A tyrosine on a helix of an EthD family reductase from Pseudomonas lies at the middle of the site considered here. Acidic residues sit to one side of it, two methionines and a lysine to the other, and neighboring strands add nonpolar surface. This reductase is the target for a ranked series of variants of an 83-residue minibinder.

Target sequence: MYQIIVLYGVPTDSEAFDQYYKDVHIPLVQKMPHLKSFSVSEGPITIIGGGGPYYRIALLGYEDLKSLEDSQYSSEGMKASMDAANFATGGMTALVMEVKDSLQ

Starting binder sequence: MREISEEELRKHIARFAKTMAEALREEGIELTEEVKEELRSFFKWKFPFVMEFRGFKSLSSDPELMDKIADRFLEKLEEVLAQ

The predicted pose of the binder on its target:
Amino acid sequence: MYQIIVLYGVPTDSEAFDQYYKDVHIPLVQKMPHLKSFSVSEGPITIIGGGGPYYRIALLGYEDLKSLEDSQYSSEGMKASMDAANFATGGMTALVMEVKDSLQ
Amino acid sequence: MREISEEELRKHIARFAKTMAEALREEGIELTEEVKEELRSFFKWKFPFVMEFRGFKSLSSDPELMDKIADRFLEKLEEVLAQ
């Protein structure tokens, strides 16, 4: 399983960020093909140990690397990525990694 | 870590350009000089994102190479939109 983790820094206008993200950006991401999961942080992010600050975190899950690549290179993926410029005034970092369930 | 072959690079540039052309056509966006500059910046950010995960790590650490690759992307984009 592969995940993209998107870390948004503190925006210049948090109310504008929240409204746009909910009303415009989330629907764009929901149109992306091959998403196995899509989760978004709610409310303040508590950091233990240091780093940050982060305002919003999104997690996009994919079954395999091909699904991730096909999604990110799709028209819908390009539109969602380009849309970040409309709200991510505090910056955006994306992490890509393979994950596995280690509870088993 | 591995180096990207010219064949793989050309293939991925073309894929990116064709998909971007589709997006621009769907949105009715003309490829003005201003739009080209915005897409150049977007490409330089987005293209290494997937390529580096697949093991082509040197792309984002070589700004001159990324500028040349971005030029190739824009040339391909213009070519696709002219068809």

All structures and binding outcomes here are computational estimates, and none has been measured.

The binder meets the target with two helices. Helix 1 runs from the target's E69 and D70, past the central Y73, to K79 and M82. Helix 2 lies against the same target helix and also reaches the strands around V96. Substitutions always refer to the binder, and each candidate is built on and compared with the current lead, initially the starting design.

The first candidate carries A23I in helix 1, where alanine touches only the target's K79. Taken on its own, A23I appears to favor predicted binding strongly, and this candidate becomes the current lead. Isoleucine reaches the target's S75, M78 and M82 as well as K79, probably filling nonpolar space that a methyl group leaves open.

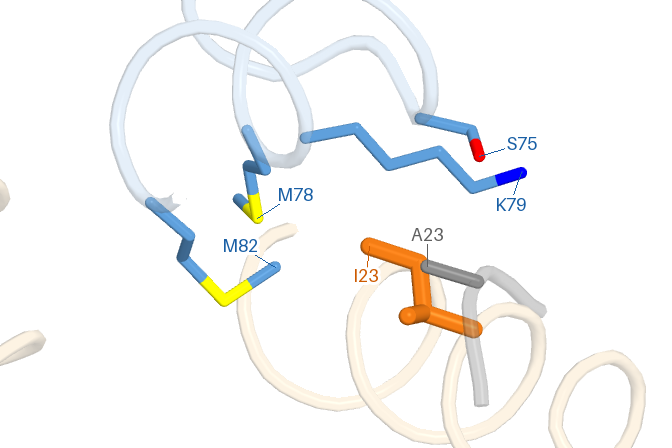
A23I is shown with the old side chain in gray, the new one in orange, and target residues S75, M78, K79 and M82 in blue. Dashes in these pictures mark polar contacts in a single prediction; the description keeps to bonds found in a majority of the models.

In helix 2, F53I replaces a ring lying against the target's Y2, L65, V96 and M97. Relative to the current lead, it is predicted to be neutral for binding and is not adopted. Isoleucine keeps only L65 and V96, suggesting that the ring's longer reach adds little.

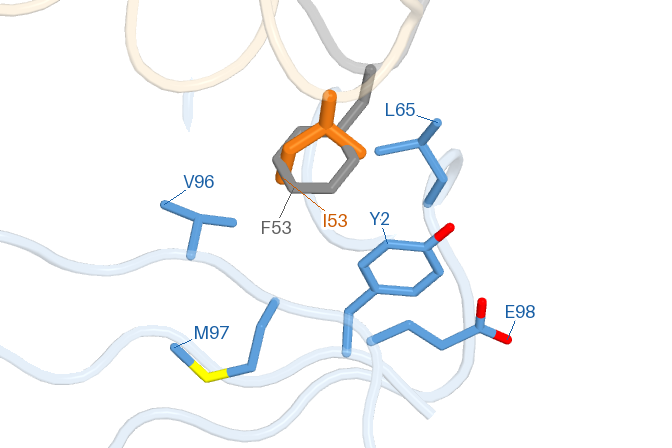
F53I is shown with target residues Y2, L65, V96 and M97.

E26D shortens a helix 1 glutamate that forms a salt bridge with the target's K79, while F47V replaces a helix 2 ring that grazes the target's Y73. In this variant, predicted recognition of the target is poorer, and both are dropped. Valine still brushes Y73, but aspartate loses the salt bridge. Its shorter reach may be responsible, although the two effects cannot be separated.

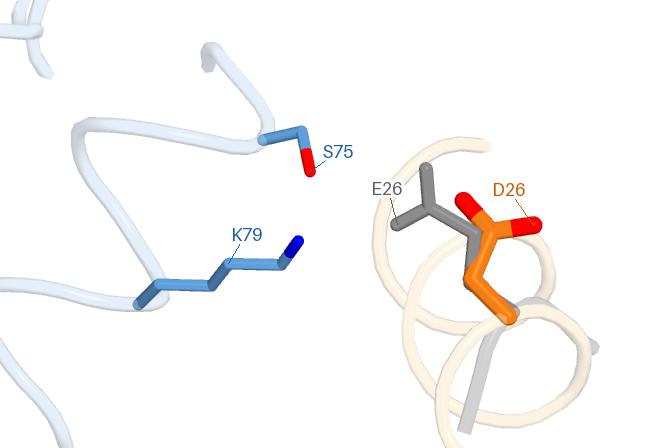
E26D is shown beside target residues S75 and K79.

F47Y adds a hydroxyl to that same ring at the edge of the target's Y73. By itself, it appears to disfavor modelled binding and is set aside. The new tyrosine has no stable target contact, and the binder's M51 loses touch with Y73, so the hydroxyl may disturb nearby packing.

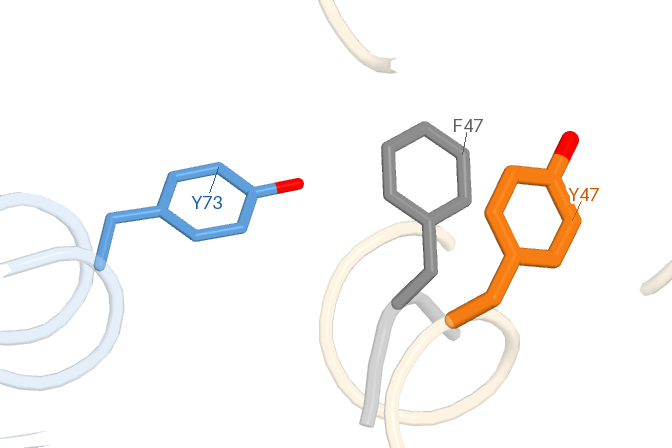
F47Y is shown beside the target's Y73.

R15I replaces a helix 1 arginine that pairs with the target's D70 and rests against its Y73. The substitution is predicted to be detrimental to binding, so the current lead stands. Isoleucine preserves the Y73 contact but cannot form a salt bridge, which points to the lost charge pair as the cost.

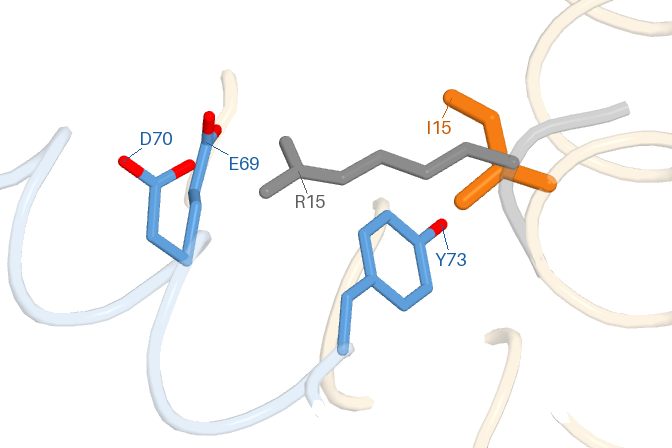
R15I is shown with target residues E69, D70 and Y73.

The next candidate combines F42I and K57E. The helix 2 phenylalanine sits against the target's M78, S81 and M82, whereas the loop lysine has no lasting target contact. Predicted recognition is far poorer in this variant, and neither substitution is kept. The complex cannot be modelled reliably, so contacts offer no explanation, though its location makes position 42 the likelier cause.

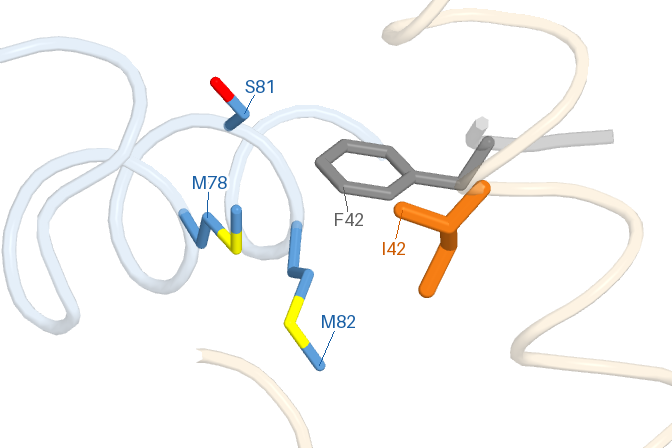
The site of F42I is shown with target residues M78, S81 and M82.

F42M changes only that phenylalanine, offering the target's M78, S81 and M82 a flexible nonpolar chain. Taken on its own, it appears to disfavor predicted binding strongly and is rejected. Methionine retains just M82, and several contacts elsewhere lapse. A broad, rigid ring probably covers this patch in a way that a slender chain cannot.

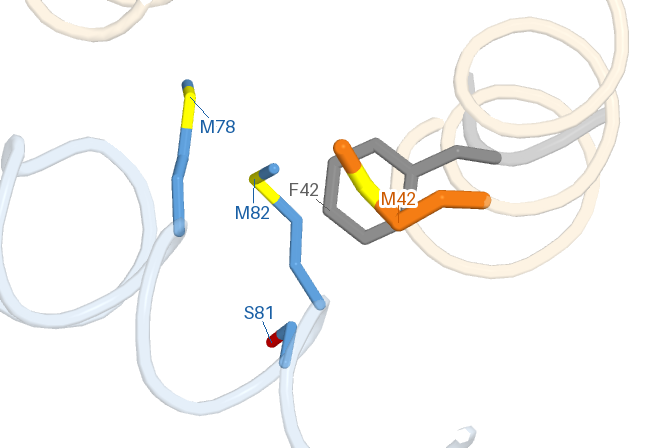
F42M is shown against target residues M78, S81 and M82.

R54K exchanges the helix 2 arginine paired with the target's E69 for another basic residue. It is expected to be neutral for binding relative to the current lead, which keeps arginine. Lysine preserves the salt bridge and lies against E69, so charge seems to matter more here than the group carrying it.

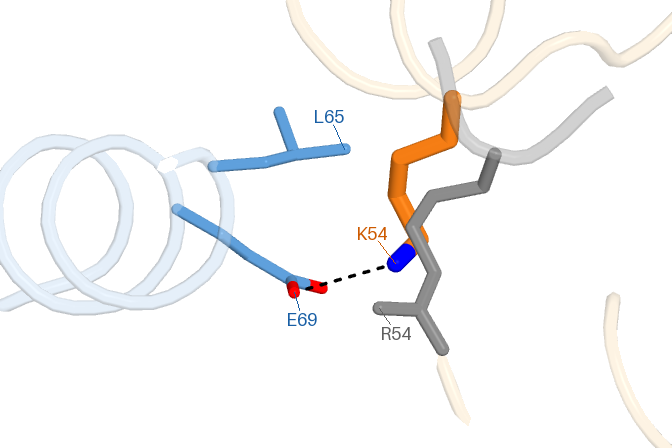
R54K is shown with target residues L65 and E69.

E22K reverses a helix 1 charge that has no stable target partner, and F53I again removes the ring from the target's Y2, L65, V96 and M97. In this variant, predicted recognition is intact but no better, and the current lead is unchanged. Lysine only skims the target's S75, while isoleucine holds L65 and V96. Both positions seem tolerant.

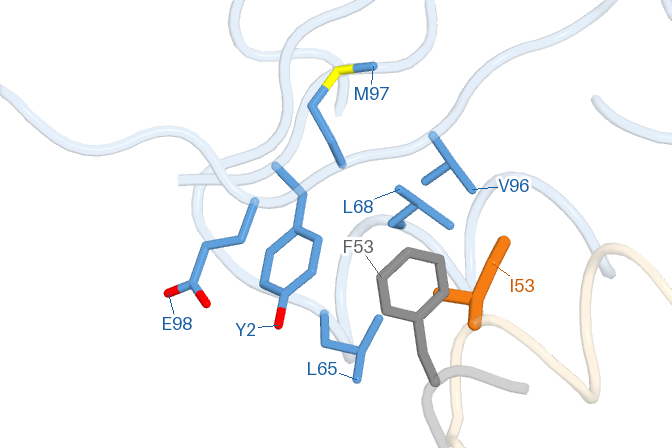
F53I is shown among target residues Y2, L65, L68, V96 and M97.

F42E puts a carboxylate where the ring meets the target's M78, S81 and M82. Alone, it appears to disfavor computed binding and is not kept. Glutamate touches M82 and forms a hydrogen bond with S81, but gives up M78. That bond may partly offset the lost nonpolar packing, which would explain a smaller penalty than with methionine.

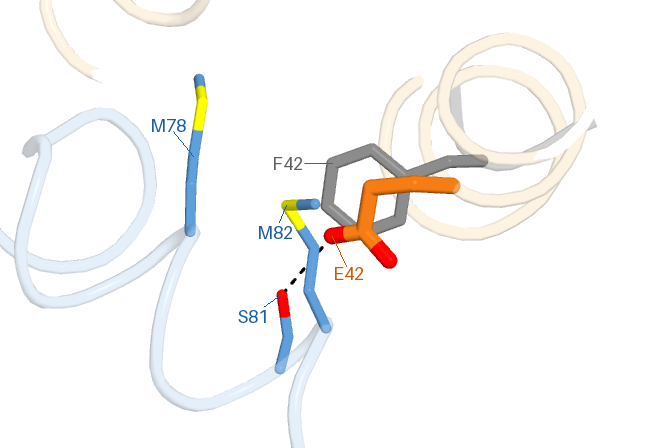
F42E is shown facing target residues M78, S81 and M82.

F47M and F53L replace two helix 2 rings, one grazing the target's Y73 and the other covering its Y2, L65, V96 and M97. The pair is predicted to be neutral for binding and is not carried forward. Methionine still brushes Y73, and leucine loses only M97, again suggesting that an aliphatic side chain suffices at position 53.

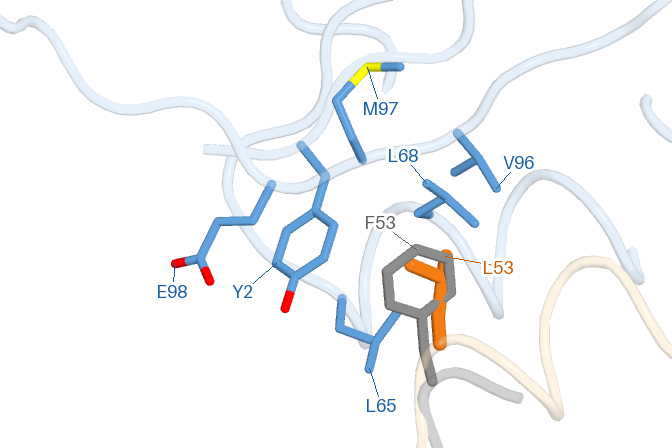
F53L is shown among target residues Y2, L65, L68, V96 and M97.

F53L is next paired with F16M, which replaces a helix 1 ring spanning the target's Y73 and M78. In this variant, predicted recognition is better, and it becomes the current lead. Leucine again touches the target's Y2, L65 and V96. Methionine keeps only Y73, but the binder's M20 now reaches M78, and its K46 gains backbone-mediated hydrogen bonds with the target's Q72 and Y73. This rearrangement may outweigh a few losses, including the bond from the binder's T19 to Y73, though neither substitution can be credited alone.

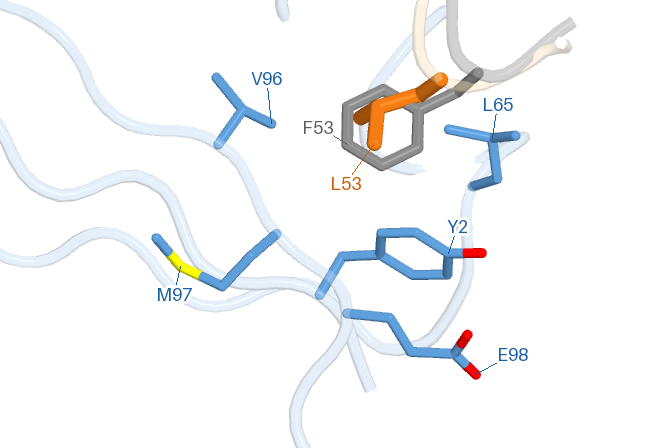
F53L is shown with target residues Y2, L65, V96 and M97.

K46N, V50L, L53I and S60G come together. In helix 2, K46 forms hydrogen bonds with the target's Q72, Y73 and S81, V50 touches its E69 and Y73, and L53 meets its Y2, L65 and V96. The binder's loop residue S60 has no stable target contact. Taken together, the four appear to disfavor predicted binding strongly and are discarded. Asparagine keeps only the S81 bond, leucine lies against Q72 and Y73, and isoleucine retains just V96. Loss of the long lysine's network is a plausible cause, but is not isolated.

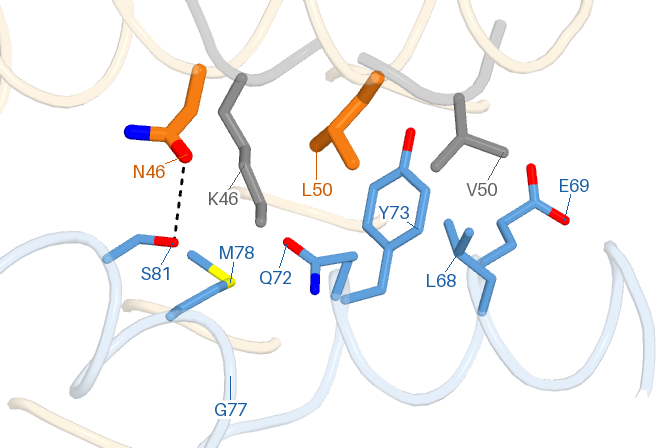
K46N and V50L are shown with target residues E69, Q72, Y73 and S81.

Another candidate carries I23M, E26H, F47I and R54H. Beforehand, I23 touches the target's S75 and K79, F47 has a backbone hydrogen bond with its Y73, and E26 and R54 form salt bridges with its K79 and E69. Relative to the current lead, the set is predicted to be highly detrimental to binding and is dropped. Methionine touches K79 and M82, positions 26 and 47 disengage, and H54 forms a hydrogen bond with E69. Histidine is mostly uncharged, so the loss of two salt bridges probably contributes.

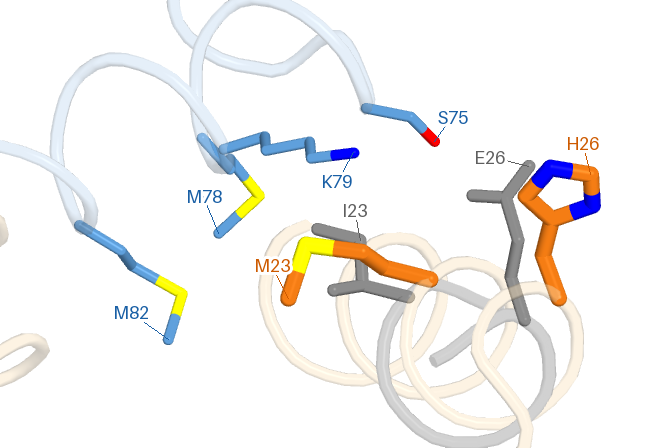
I23M and E26H are shown with target residues S75, M78, K79 and M82.

R15H, F49Y, L53W and R54S alter both charge and packing. The two arginines pair with the target's D70 and E69, F49 rests on its I4, Q72, A94 and V96, and L53 touches its Y2, L65 and V96. In this variant, predicted recognition is far poorer, and the current lead stands. Hydrogen bonds replace both salt bridges, Y49 loses steady contact, and tryptophan settles against the target's L68, E69, Q72 and V96. Lost charge and crowding by larger rings could both be involved.

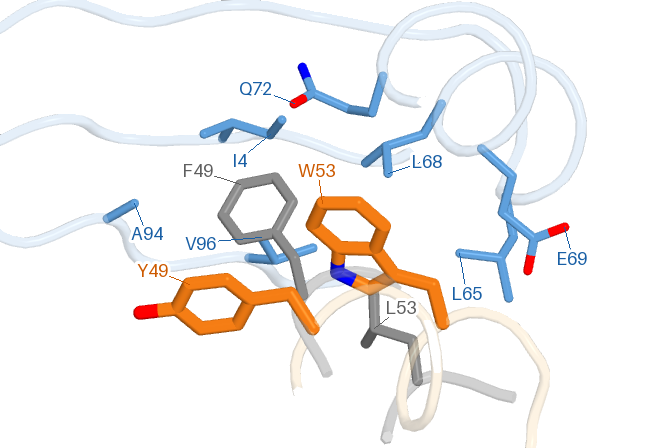
L53W and F49Y are shown with target residues I4, L68, E69, Q72, A94 and V96.

The following candidate combines M16F, V50L, L53I and E75K. M16 touches the target's Y73, V50 its E69 and Y73, and L53 its Y2, L65 and V96, while the binder's E75, in helix 3, has no stable target contact. As a group, they appear to favor predicted binding, and all four enter the current lead. The restored F16 spans the target's Y73 and M78, L50 rests on Y73, I53 keeps L65 and V96, and K75 remains unengaged. The binder's H12 also engages Y73, and its R15 adds a salt bridge with E69, although K46 loses some contacts. Fuller enclosure of Y73 may explain the gain, which cannot be assigned to one substitution. Since V50L and L53I are accommodated here, K46N becomes the likelier source of the earlier penalty.

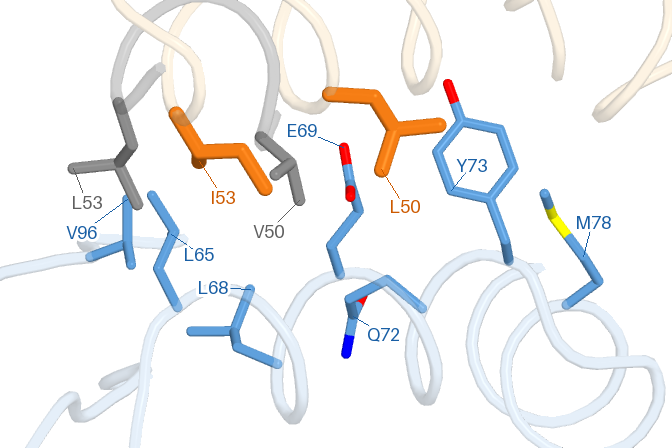
L53I and V50L are shown with target residues L65, E69, Y73 and V96.

F16L replaces the ring spanning the target's Y73 and M78 with a branched chain. It is predicted to be highly detrimental to binding relative to the current lead and is not kept. Leucine touches both residues, so the contacts do not readily explain the loss. Because methionine served in an earlier lead, shape or context may matter more than aromaticity itself.

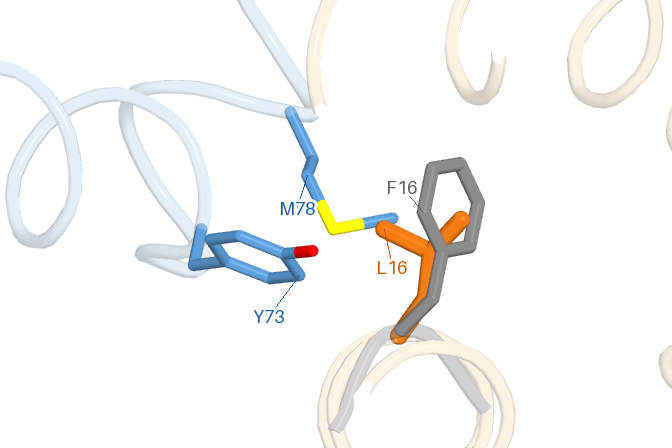
F16L is shown beside target residues Y73 and M78.

R15N replaces the arginine that now pairs with the target's E69 and D70 and leans on its Y73. In the R15N variant, predicted recognition is far poorer, and arginine stays. Asparagine touches Y73 but forms neither salt bridge, and the binder's H12, F16 and T19 each lose an interaction with Y73. As with isoleucine, the likely problem is the absence of a long, positive side chain beside an acidic patch.

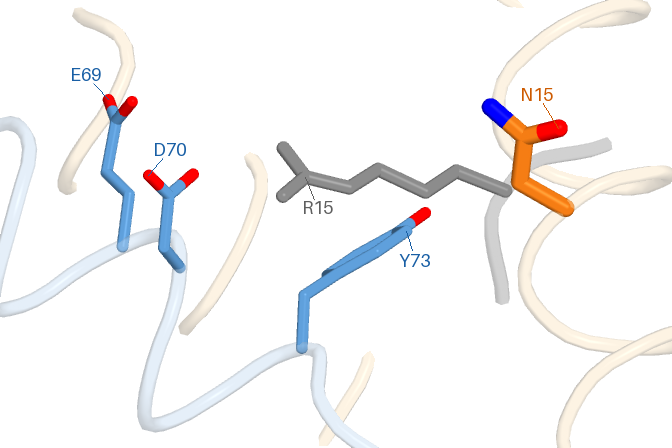
R15N is shown with target residues E69, D70 and Y73.

The best design overall differs from the start by A23I, V50L, F53I and E75K. It ranks far above the starting design in predicted binding, and its interface is modelled with confidence.

Final binder sequence: MREISEEELRKHIARFAKTMAEILREEGIELTEEVKEELRSFFKWKFPFLMEIRGFKSLSSDPELMDKIADRFLKKLEEVLAQ

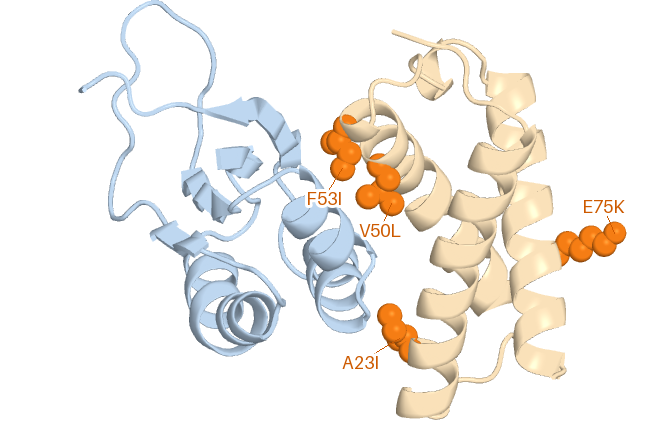
The final complex is shown with the target in pale blue, the binder in pale orange, and side chains that differ from the start as orange spheres.

The predictions favor a binder that covers the target's M78 and M82 with well-fitted nonpolar side chains, notably isoleucine at position 23 and phenylalanine at 42. Around the target's Y73, the favored arrangement is H12, F16, T19 and L50. Complementary charges flank this core: arginine at 15 for the target's E69 and D70, arginine or lysine at 54 for E69, and probably glutamate at 26 for its K79. Lysine at 46 and phenylalanine at 49 also seem worth keeping, though that evidence comes from combined substitutions. Position 53 is more permissive, accepting phenylalanine, leucine or isoleucine against the target's L65 and V96.

The predictions disfavor removing the charge at 15, replacing the ring at 42, shrinking 23 to alanine, and placing leucine at 16 or tyrosine at 47. At positions 16 and 42 especially, nonpolar character alone does not appear sufficient, and the side chain must also suit the shape of the surface beneath it.